The target is a phage tail assembly chaperone from Acinetobacter tandoii. The site spans its residues 46–60 and 88–110, a mix of helices and loops. The binder is a nanobody, and both chains are numbered sequentially. Nothing here is measured: all structures and outcomes are computed predictions.

Target: MNTANAIALPNLASLFLAAADNREIETHEIEGLGKVGIKKLSIAARDEWVASEKHSTICLLQNAVCDPDTGSLVLKEIELERLKELPTTIVDSLIEKIFKHNGMKTVKDLREEQQSEELKNSKADQS

Starting nanobody: QVQLVESGGGSVQPGGSLRLSCVVSGYTSSIKTVGWFRQVPGKGLEWVSGIVRNLGYVYYADSVKGRFTISQDNAKNTVYLQMNSLKPEDTAMYYCAAAKEYPYGGSDYDYWGKGTQVTVSS

The predicted pose of the binder on its target:
């Protein structure tokens, strides 16, 4: 028996680990910053955000803003007090991208979805 | 000094509807998020819904999704909660809260209203 040369086939568990390690990144050009990555939030990051008692904005930034090439969450290396000094226009832009990348819906999005569904149902009733 | 005033509470039969209003006054330009919370006496505070005023994003707790709709009229500095298909378990004191940040359902809210009672009984 040669266990040192065994070739492991992918299994379902390893596919879940790969999905966790390779969360989708969108790259955005941000005025004044250059290229910035926005990473899908993990379950742990979402739970941290949901439970946050302070600094919920920085919680989102630190768990989503990344190096677009490596996926490293680069804002986790910056102390809280320095992150508080970021311009609000930059912060609001990044938050919007985080929300959109994570599938959050606006009032406008929901109205458009409702209108599309109503049109489809009305046309079906006529047929 | 931000102030929040809820209204629209009352008594309704199961299956009925109510519309809650939250009027936000004071330094409203700093407010990013408005949320609705509810509390049954003797129970903890439960997050219900939230809206990001400047970006338009809306969120709902699973227990109310599909039945409740949050909206806003920025000209009136008012956030609404339309509550349809009400159930006895929706009976609670409803609070609106405002944040200068982007909380989801946590306690990172800076300002709180005094609440409006909703009672759903058969």
């Amino acid at each position: 028996m040669n266990t040192a040369n065994a070739i492991a086939l992918p299994n379902l568990a390893s596919l879940f680990l790969a999905a966790a390690d390779n969360r989708e990144i969108e790259t955005h050009e941000i005025e004044g910053l250059g290229k910035v990555g926005i990473k899908k939030l993990s379950i742990a990051a979402r739970d941290e955000w949901v439970a946050s008692e302070k600094h919920s904005t920085i919680c989102l930034l630190q768990n989503a803003v990344c190096d677009p090439d490596t996926g490293s969450l680069v804002l986790k290396e910056i102390e809280l007090e320095r992150l508080k000094e970021l311009p609000t226009t930059i912060v609001d832009s990044l938050i919007e991208k985080i929300f959109k990348h994570n599938g959050m819906k606006t009032v406008k999005d929901l109205r458009e979805e409702q209108q599309s569904e109503e049109l489809k149902n009305s046309k079906a009733d006529q047929s | 000094q931000v102030q929040l005033v809820e209204s629209g509470g009352g008594s309704v039969q199961p299956g009925g509807s109510l519309r809650l209003s939250c009027v936000v006054s004071g330094y409203t330009s700093s407010i990013k998020t408005v949320g609705w919370f509810r509390q049954v006496p003797g129970k903890g505070l439960e997050w219900v819904s939230g809206i990001v005023r400047n970006l338009g994003y809306v969120y709902y707790a699973d227990s109310v999704k599909g039945r409740f709709t949050i909206s806003q009229d920025n000209a009136k500095n008012t956030v609404y909660l339309q509550m349809n298909s009400l159930k006895p378990e929706d009976t609670a004191m409803y609070y609106c809260a405002a944040a200068k940040e982007y909380p989801y359902g946590g306690s990172d809210y800076d300002y709180w209203g005094k609440g409006t009672q909703v009672t759903v009984s058969s």

## Trial 1

Q: In the binder's CDR3, Tyr104 hydrogen-bonds to target Arg46 and packs against Trp49 and Val50, while Gly106 grazes Val50 and Ser52. Does Tyr104Val with Gly106Met make it stick better?

A: No, predicted binding is far worse. No reliable pose emerges, and neither substitution can be singled out.

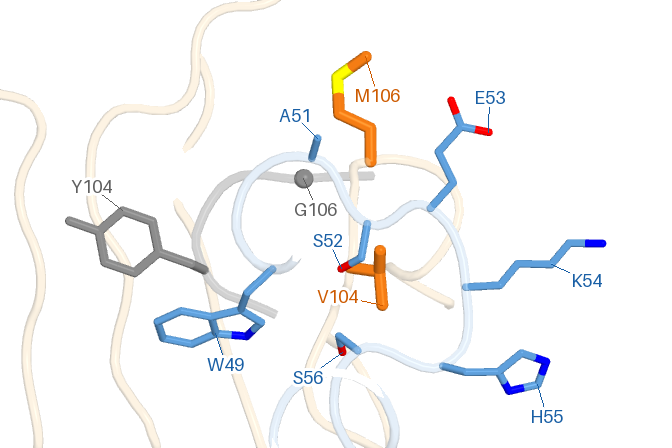
Tyr104Val and Gly106Met overlaid on the earlier pose near target Trp49 and Ser52, with old side chains gray, new ones orange and target residues blue. Here and below, any dashes link polar atoms that lie close in one sampled model; the text goes by what most predictions agree on, which may be fewer bonds.

## Trial 2

Q: Binder Val58 (CDR2) pairs backbones with target Lys105, and Pro103 (CDR3) brushes target Trp49 and Ser56. Does Val58Thr with Pro103Ile raise binding?

A: No, it is predicted to bind worse. Threonine adds a hydrogen bond to Lys105's backbone, and isoleucine makes the same light touches. These contacts leave the decline unexplained.

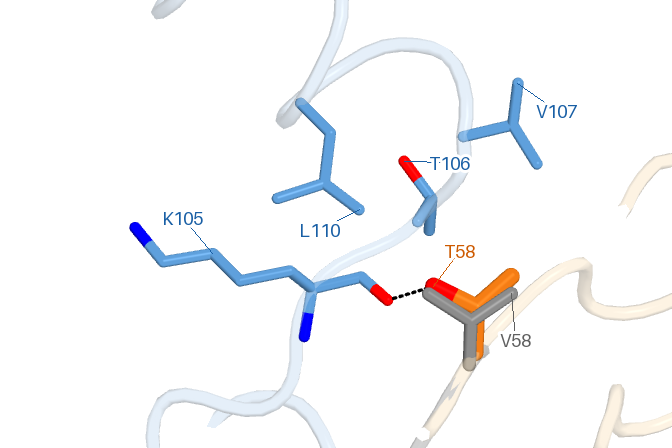
Val58Thr beside target Lys105 and Thr106.

## Trial 3

Q: Binder Asp108 (CDR3) lies against target Glu53, Lys54 and Ser56, hydrogen-bonding to Ser56 and the His55 and Ser56 backbones. Will Asp108Met bind worse?

A: Yes, worse in the model. Methionine touches only Glu53, and nearby hydrogen bonds rearrange. It probably cannot replace a carboxylate's grip on this loop.

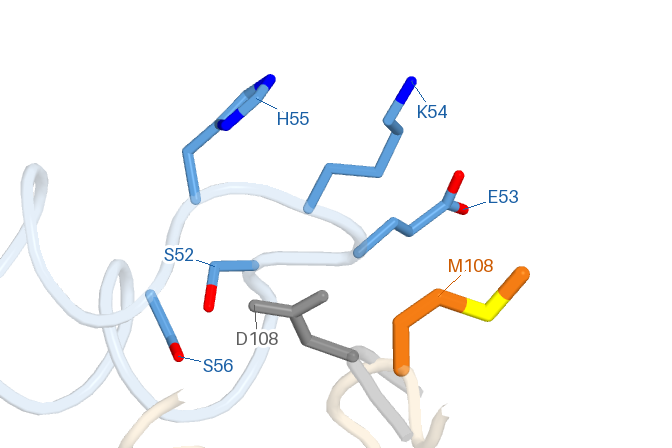
Asp108Met beside target residues Ser52 to Ser56.

## Trial 4

Q: Binder Gly106 lightly touches target Val50 and Ser52. What is the expected effect of Gly106Arg?

A: It is expected to diminish binding. Arginine finds no lasting contact, and the loop may need glycine's small size or flexibility.

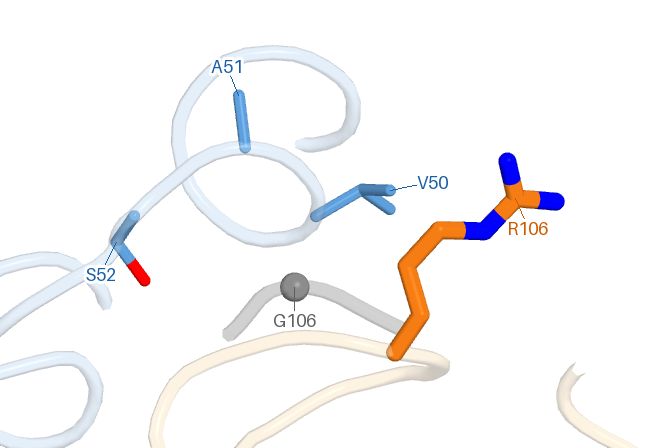
Gly106Arg near target Val50, Ala51 and Ser52.

## Trial 5

Q: Binder Gly105 (CDR3) just reaches target Val50. True or false: Gly105Ile would outperform the best design so far, still the starting nanobody.

A: False, it is predicted to underperform. Isoleucine does pack against Val50, but its branched side chain may strain the loop.

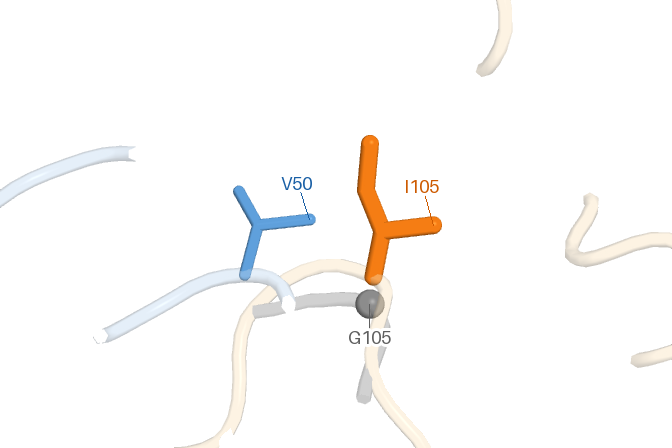
Gly105Ile beside target Val50.

## Trial 6

Q: Binder Lys32 (CDR1) forms a salt bridge with target Asp92. Is Lys32Arg an improvement?

A: Yes, a predicted improvement, and it is carried forward. The salt bridge remains, and arginine's broad charged tip may meet the carboxylate more favorably.

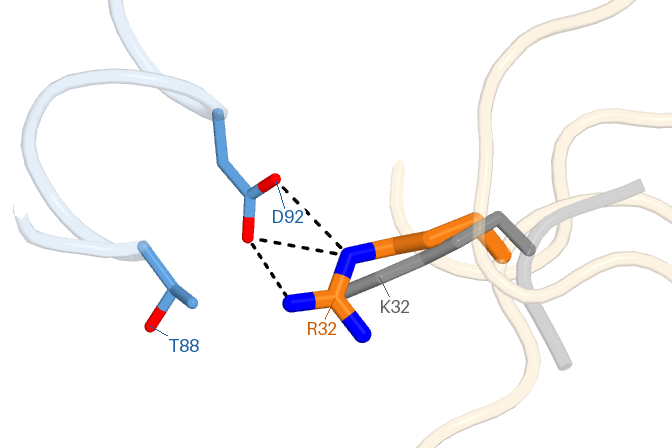
Lys32Arg near target Thr88 and Asp92.

## Trial 7

Q: Binder Tyr57 (CDR2) rests on target Phe99, Met104, Lys105 and Thr106, and Ser107 (CDR3) pairs backbones with target Ser52. Does Tyr57Phe with Ser107Lys make it stick better?

A: Yes, predicted binding improves, and both are kept. Phenylalanine adds target Glu96 and Lys100, while lysine lies against target Ala51 and Glu53, whose negative charge may suit it. Either could be responsible.

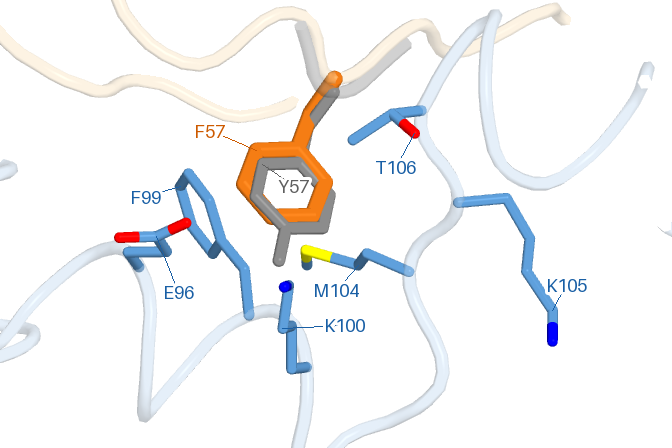
Tyr57Phe among target Glu96, Phe99, Lys100 and Met104.

## Trial 8

Q: Binder Asp108 still hydrogen-bonds to target His55 and Ser56. Does Asp108His raise binding?

A: No, it is predicted to bind far worse. Histidine touches only target Glu53, and binder Lys107 loses its packing. As with methionine, losing aspartate's hydrogen bonds probably loosens the loop.

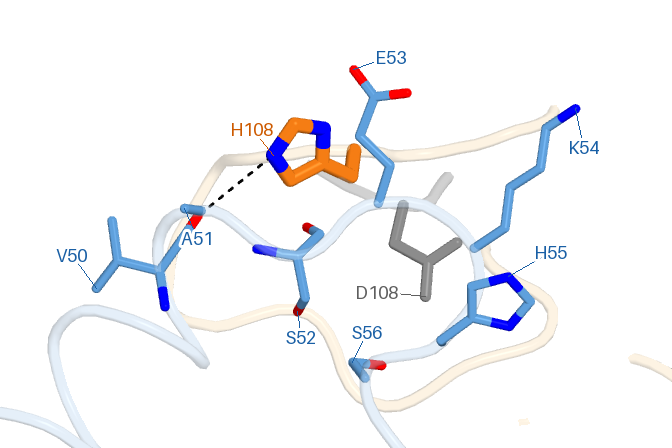
Asp108His beside target residues Val50 to Ser56.

## Trial 9

Q: Binder Phe57 covers the patch around target Phe99, and binder Tyr104 packs against target Trp49, Val50 and Met104. Will Phe57Tyr with Tyr104Pro bind worse?

A: Yes, far worse by prediction. Tyrosine trades target Lys100 for a hydrogen bond to Glu96's backbone, and proline loses target Met104. Proline may distort CDR3, though this pair cannot establish that.

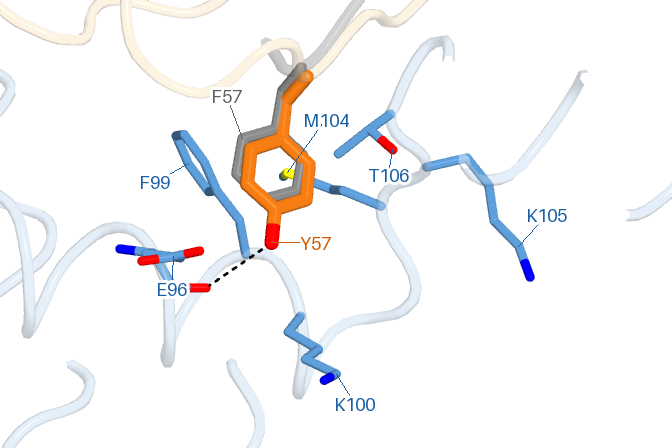
Phe57Tyr near target Glu96, Phe99 and Lys100.

## Trial 10

Q: Binder Tyr59 (CDR2) touches target Met104. Binder Tyr102 (CDR3) packs against target Thr57, Ile95 and Phe99 and hydrogen-bonds to Asp92. What should Tyr59Phe with Tyr102His do?

A: It is expected to diminish binding greatly, leaving no dependable pose. Histidine may be too short and polar for that pocket, but the substitutions are not separated here.

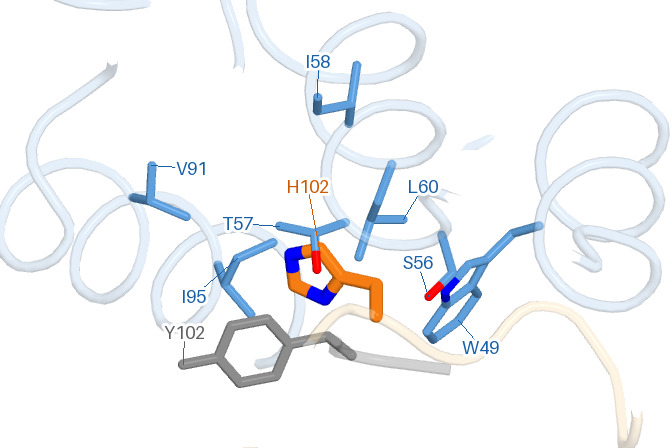
Tyr102His overlaid on the earlier pose near target Trp49, Thr57 and Ile95.

## Trial 11

Q: Binder Gly56 (CDR2) pairs backbones with target Val107. Binder Glu101 (CDR3) touches target His55 and hydrogen-bonds to Thr57. True or false: Gly56Asp with Glu101Val would outperform the best design so far.

A: False, it underperforms in the model. Aspartate keeps the pairing and packs against Val107, while valine only skims target Ser56 and Thr57. Glutamate's lost hydrogen bonds are a plausible, unconfirmed cause.

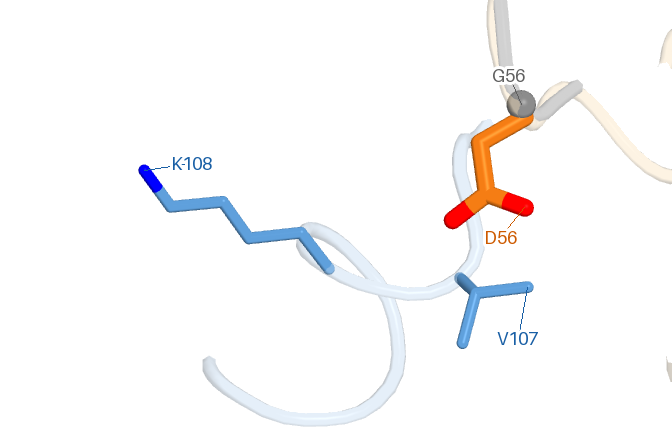
Gly56Asp beside target Val107 and Lys108.

## Trial 12

Q: Binder Tyr59 touches target Met104, and binder Ala99 (CDR3) has no stable contact. Is Tyr59Phe with Ala99Ser an improvement?

A: Yes, a computed improvement, and both are kept. Phenylalanine adds target Trp49 and Phe99, while serine still makes no stable contact. Hydrophobic packing may explain the gain, though serine could act indirectly. This also points to Tyr102His as the problem in trial 10.

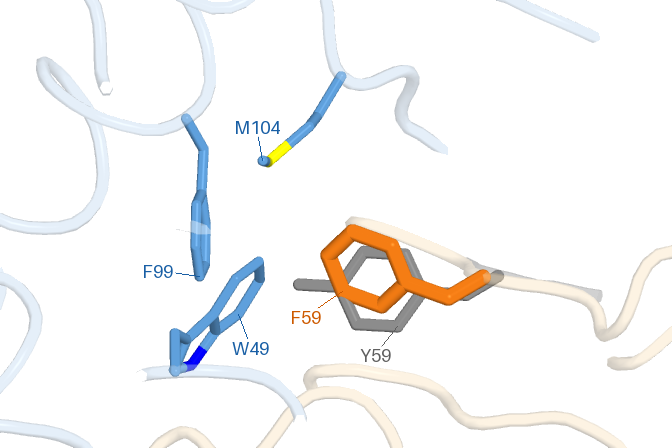
Tyr59Phe against target Trp49, Phe99 and Met104.

## Trial 13

Q: Binder Arg32 bridges to target Asp92, and binder Phe57 spans the patch around target Phe99. Does Arg32Lys with Phe57Tyr make it stick better?

A: No, predicted binding stays roughly where it was, and neither is adopted. The salt bridge survives, while tyrosine loses target Glu96 and Lys100. Arginine's earlier advantage is not evident in this combination.

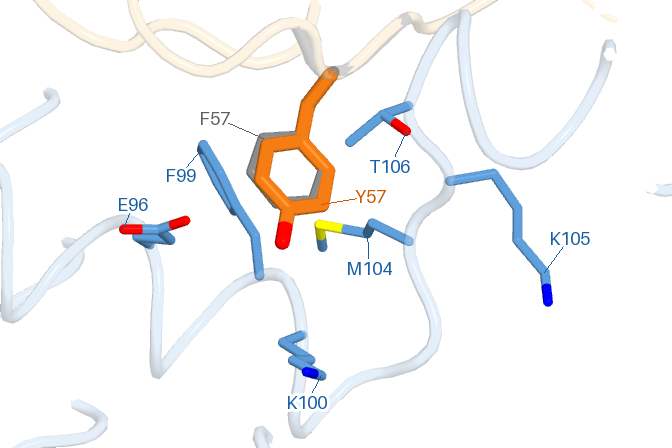
Phe57Tyr near target Phe99, Met104 and Lys105.

## Trial 14

Q: Binder Leu55 (CDR2) packs against target Ile95 and Glu96, and binder Tyr102 sits against target Thr57, Ile95 and Phe99. Does Leu55Asn with Tyr102Asn raise binding?

A: No, it is predicted to bind far worse, with no trustworthy pose. Two small polar side chains probably leave the hydrophobic surface around Ile95 poorly covered.

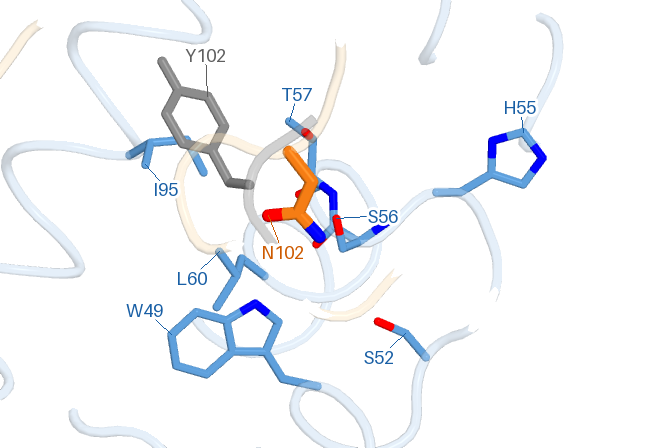
Tyr102Asn overlaid on the earlier pose near target Trp49, Thr57 and Ile95.

## Trial 15

Q: Binder Phe57 contacts target Glu96, Met104 and their neighbors, and binder Tyr104 hydrogen-bonds to target Arg46. Will Phe57Leu with Tyr104Phe bind worse?

A: Yes, far worse in the model. Leucine loses Glu96 and Met104, and the new phenylalanine packs against Arg46 without hydrogen-bonding. Binder Phe59 also loses target Trp49 and Phe99. The missing ring, the missing hydroxyl or both may matter.

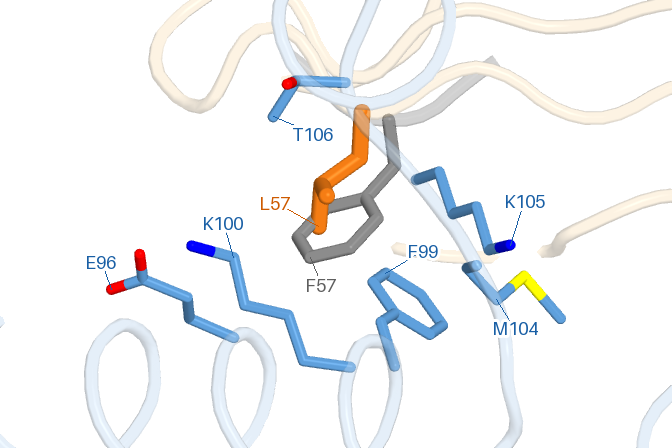
Phe57Leu near target Phe99, Lys100 and Met104.

## Trial 16

Q: Binder Phe57 touches target Glu96, Phe99, Lys100, Met104, Lys105 and Thr106. What is the expected effect of Phe57Tyr alone?

A: It is expected to have essentially no effect, so phenylalanine stays. Tyrosine gives up Glu96 and Lys100, while binder Leu55 gains target Phe99. Either ring seems adequate, which suggests Ser107Lys drove the gain in trial 7 and Tyr104Pro the loss in trial 9.

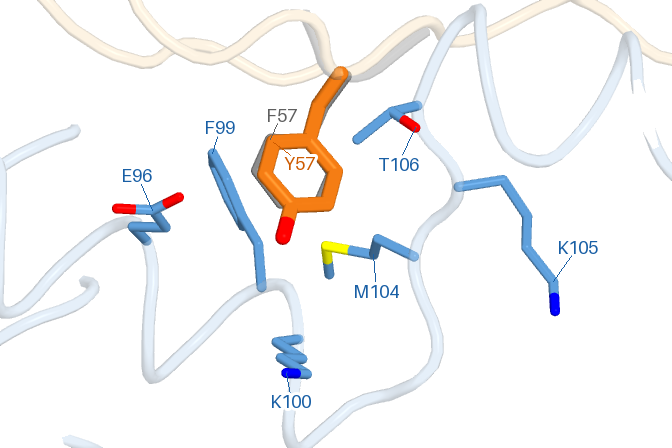
Phe57Tyr among target Glu96, Phe99 and Thr106.

## The resulting design

The best design overall comes from trial 12 and carries Lys32Arg, Tyr57Phe, Tyr59Phe, Ala99Ser and Ser107Lys. It is predicted to bind far better than the starting nanobody, with a confidently modelled interface.

Final nanobody: QVQLVESGGGSVQPGGSLRLSCVVSGYTSSIRTVGWFRQVPGKGLEWVSGIVRNLGFVFYADSVKGRFTISQDNAKNTVYLQMNSLKPEDTAMYYCAASKEYPYGGKDYDYWGKGTQVTVSS

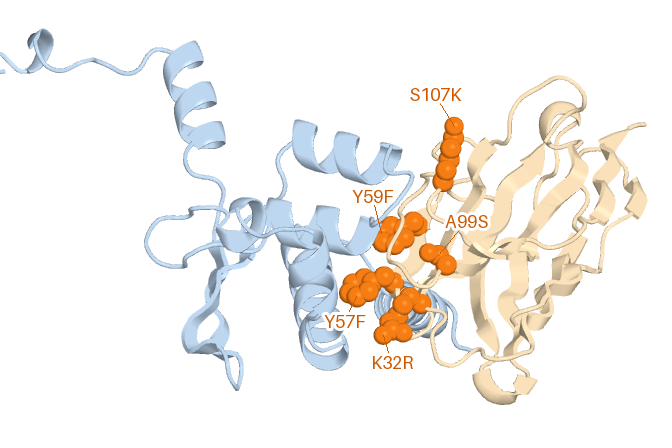
The final complex, with the target pale blue, the binder pale orange and the changed side chains as orange spheres.

## What this target wants

The predictions favor aromatic cover over target Trp49, Ile95, Phe99 and Met104: tyrosine at binder positions 102 and 104, either tyrosine or phenylalanine at 57, and probably phenylalanine at 59. Every variant replacing binder Tyr102 or Tyr104 fares far worse, although each carries a second substitution.

Around that core, they favor binder Asp108 for hydrogen bonds to target His55 and Ser56, and probably Glu101 for target Thr57. Binder position 32 suits a positive charge facing target Asp92, with arginine ahead when tested alone, and lysine at 107 appears to suit target Glu53. Binder residues 56 and 58 hold target Val107 and Lys105 through their backbones.

The predictions disfavor replacing binder Asp108 with methionine or histidine, and putting bulky side chains in place of binder Gly105 or Gly106, even when that adds a contact.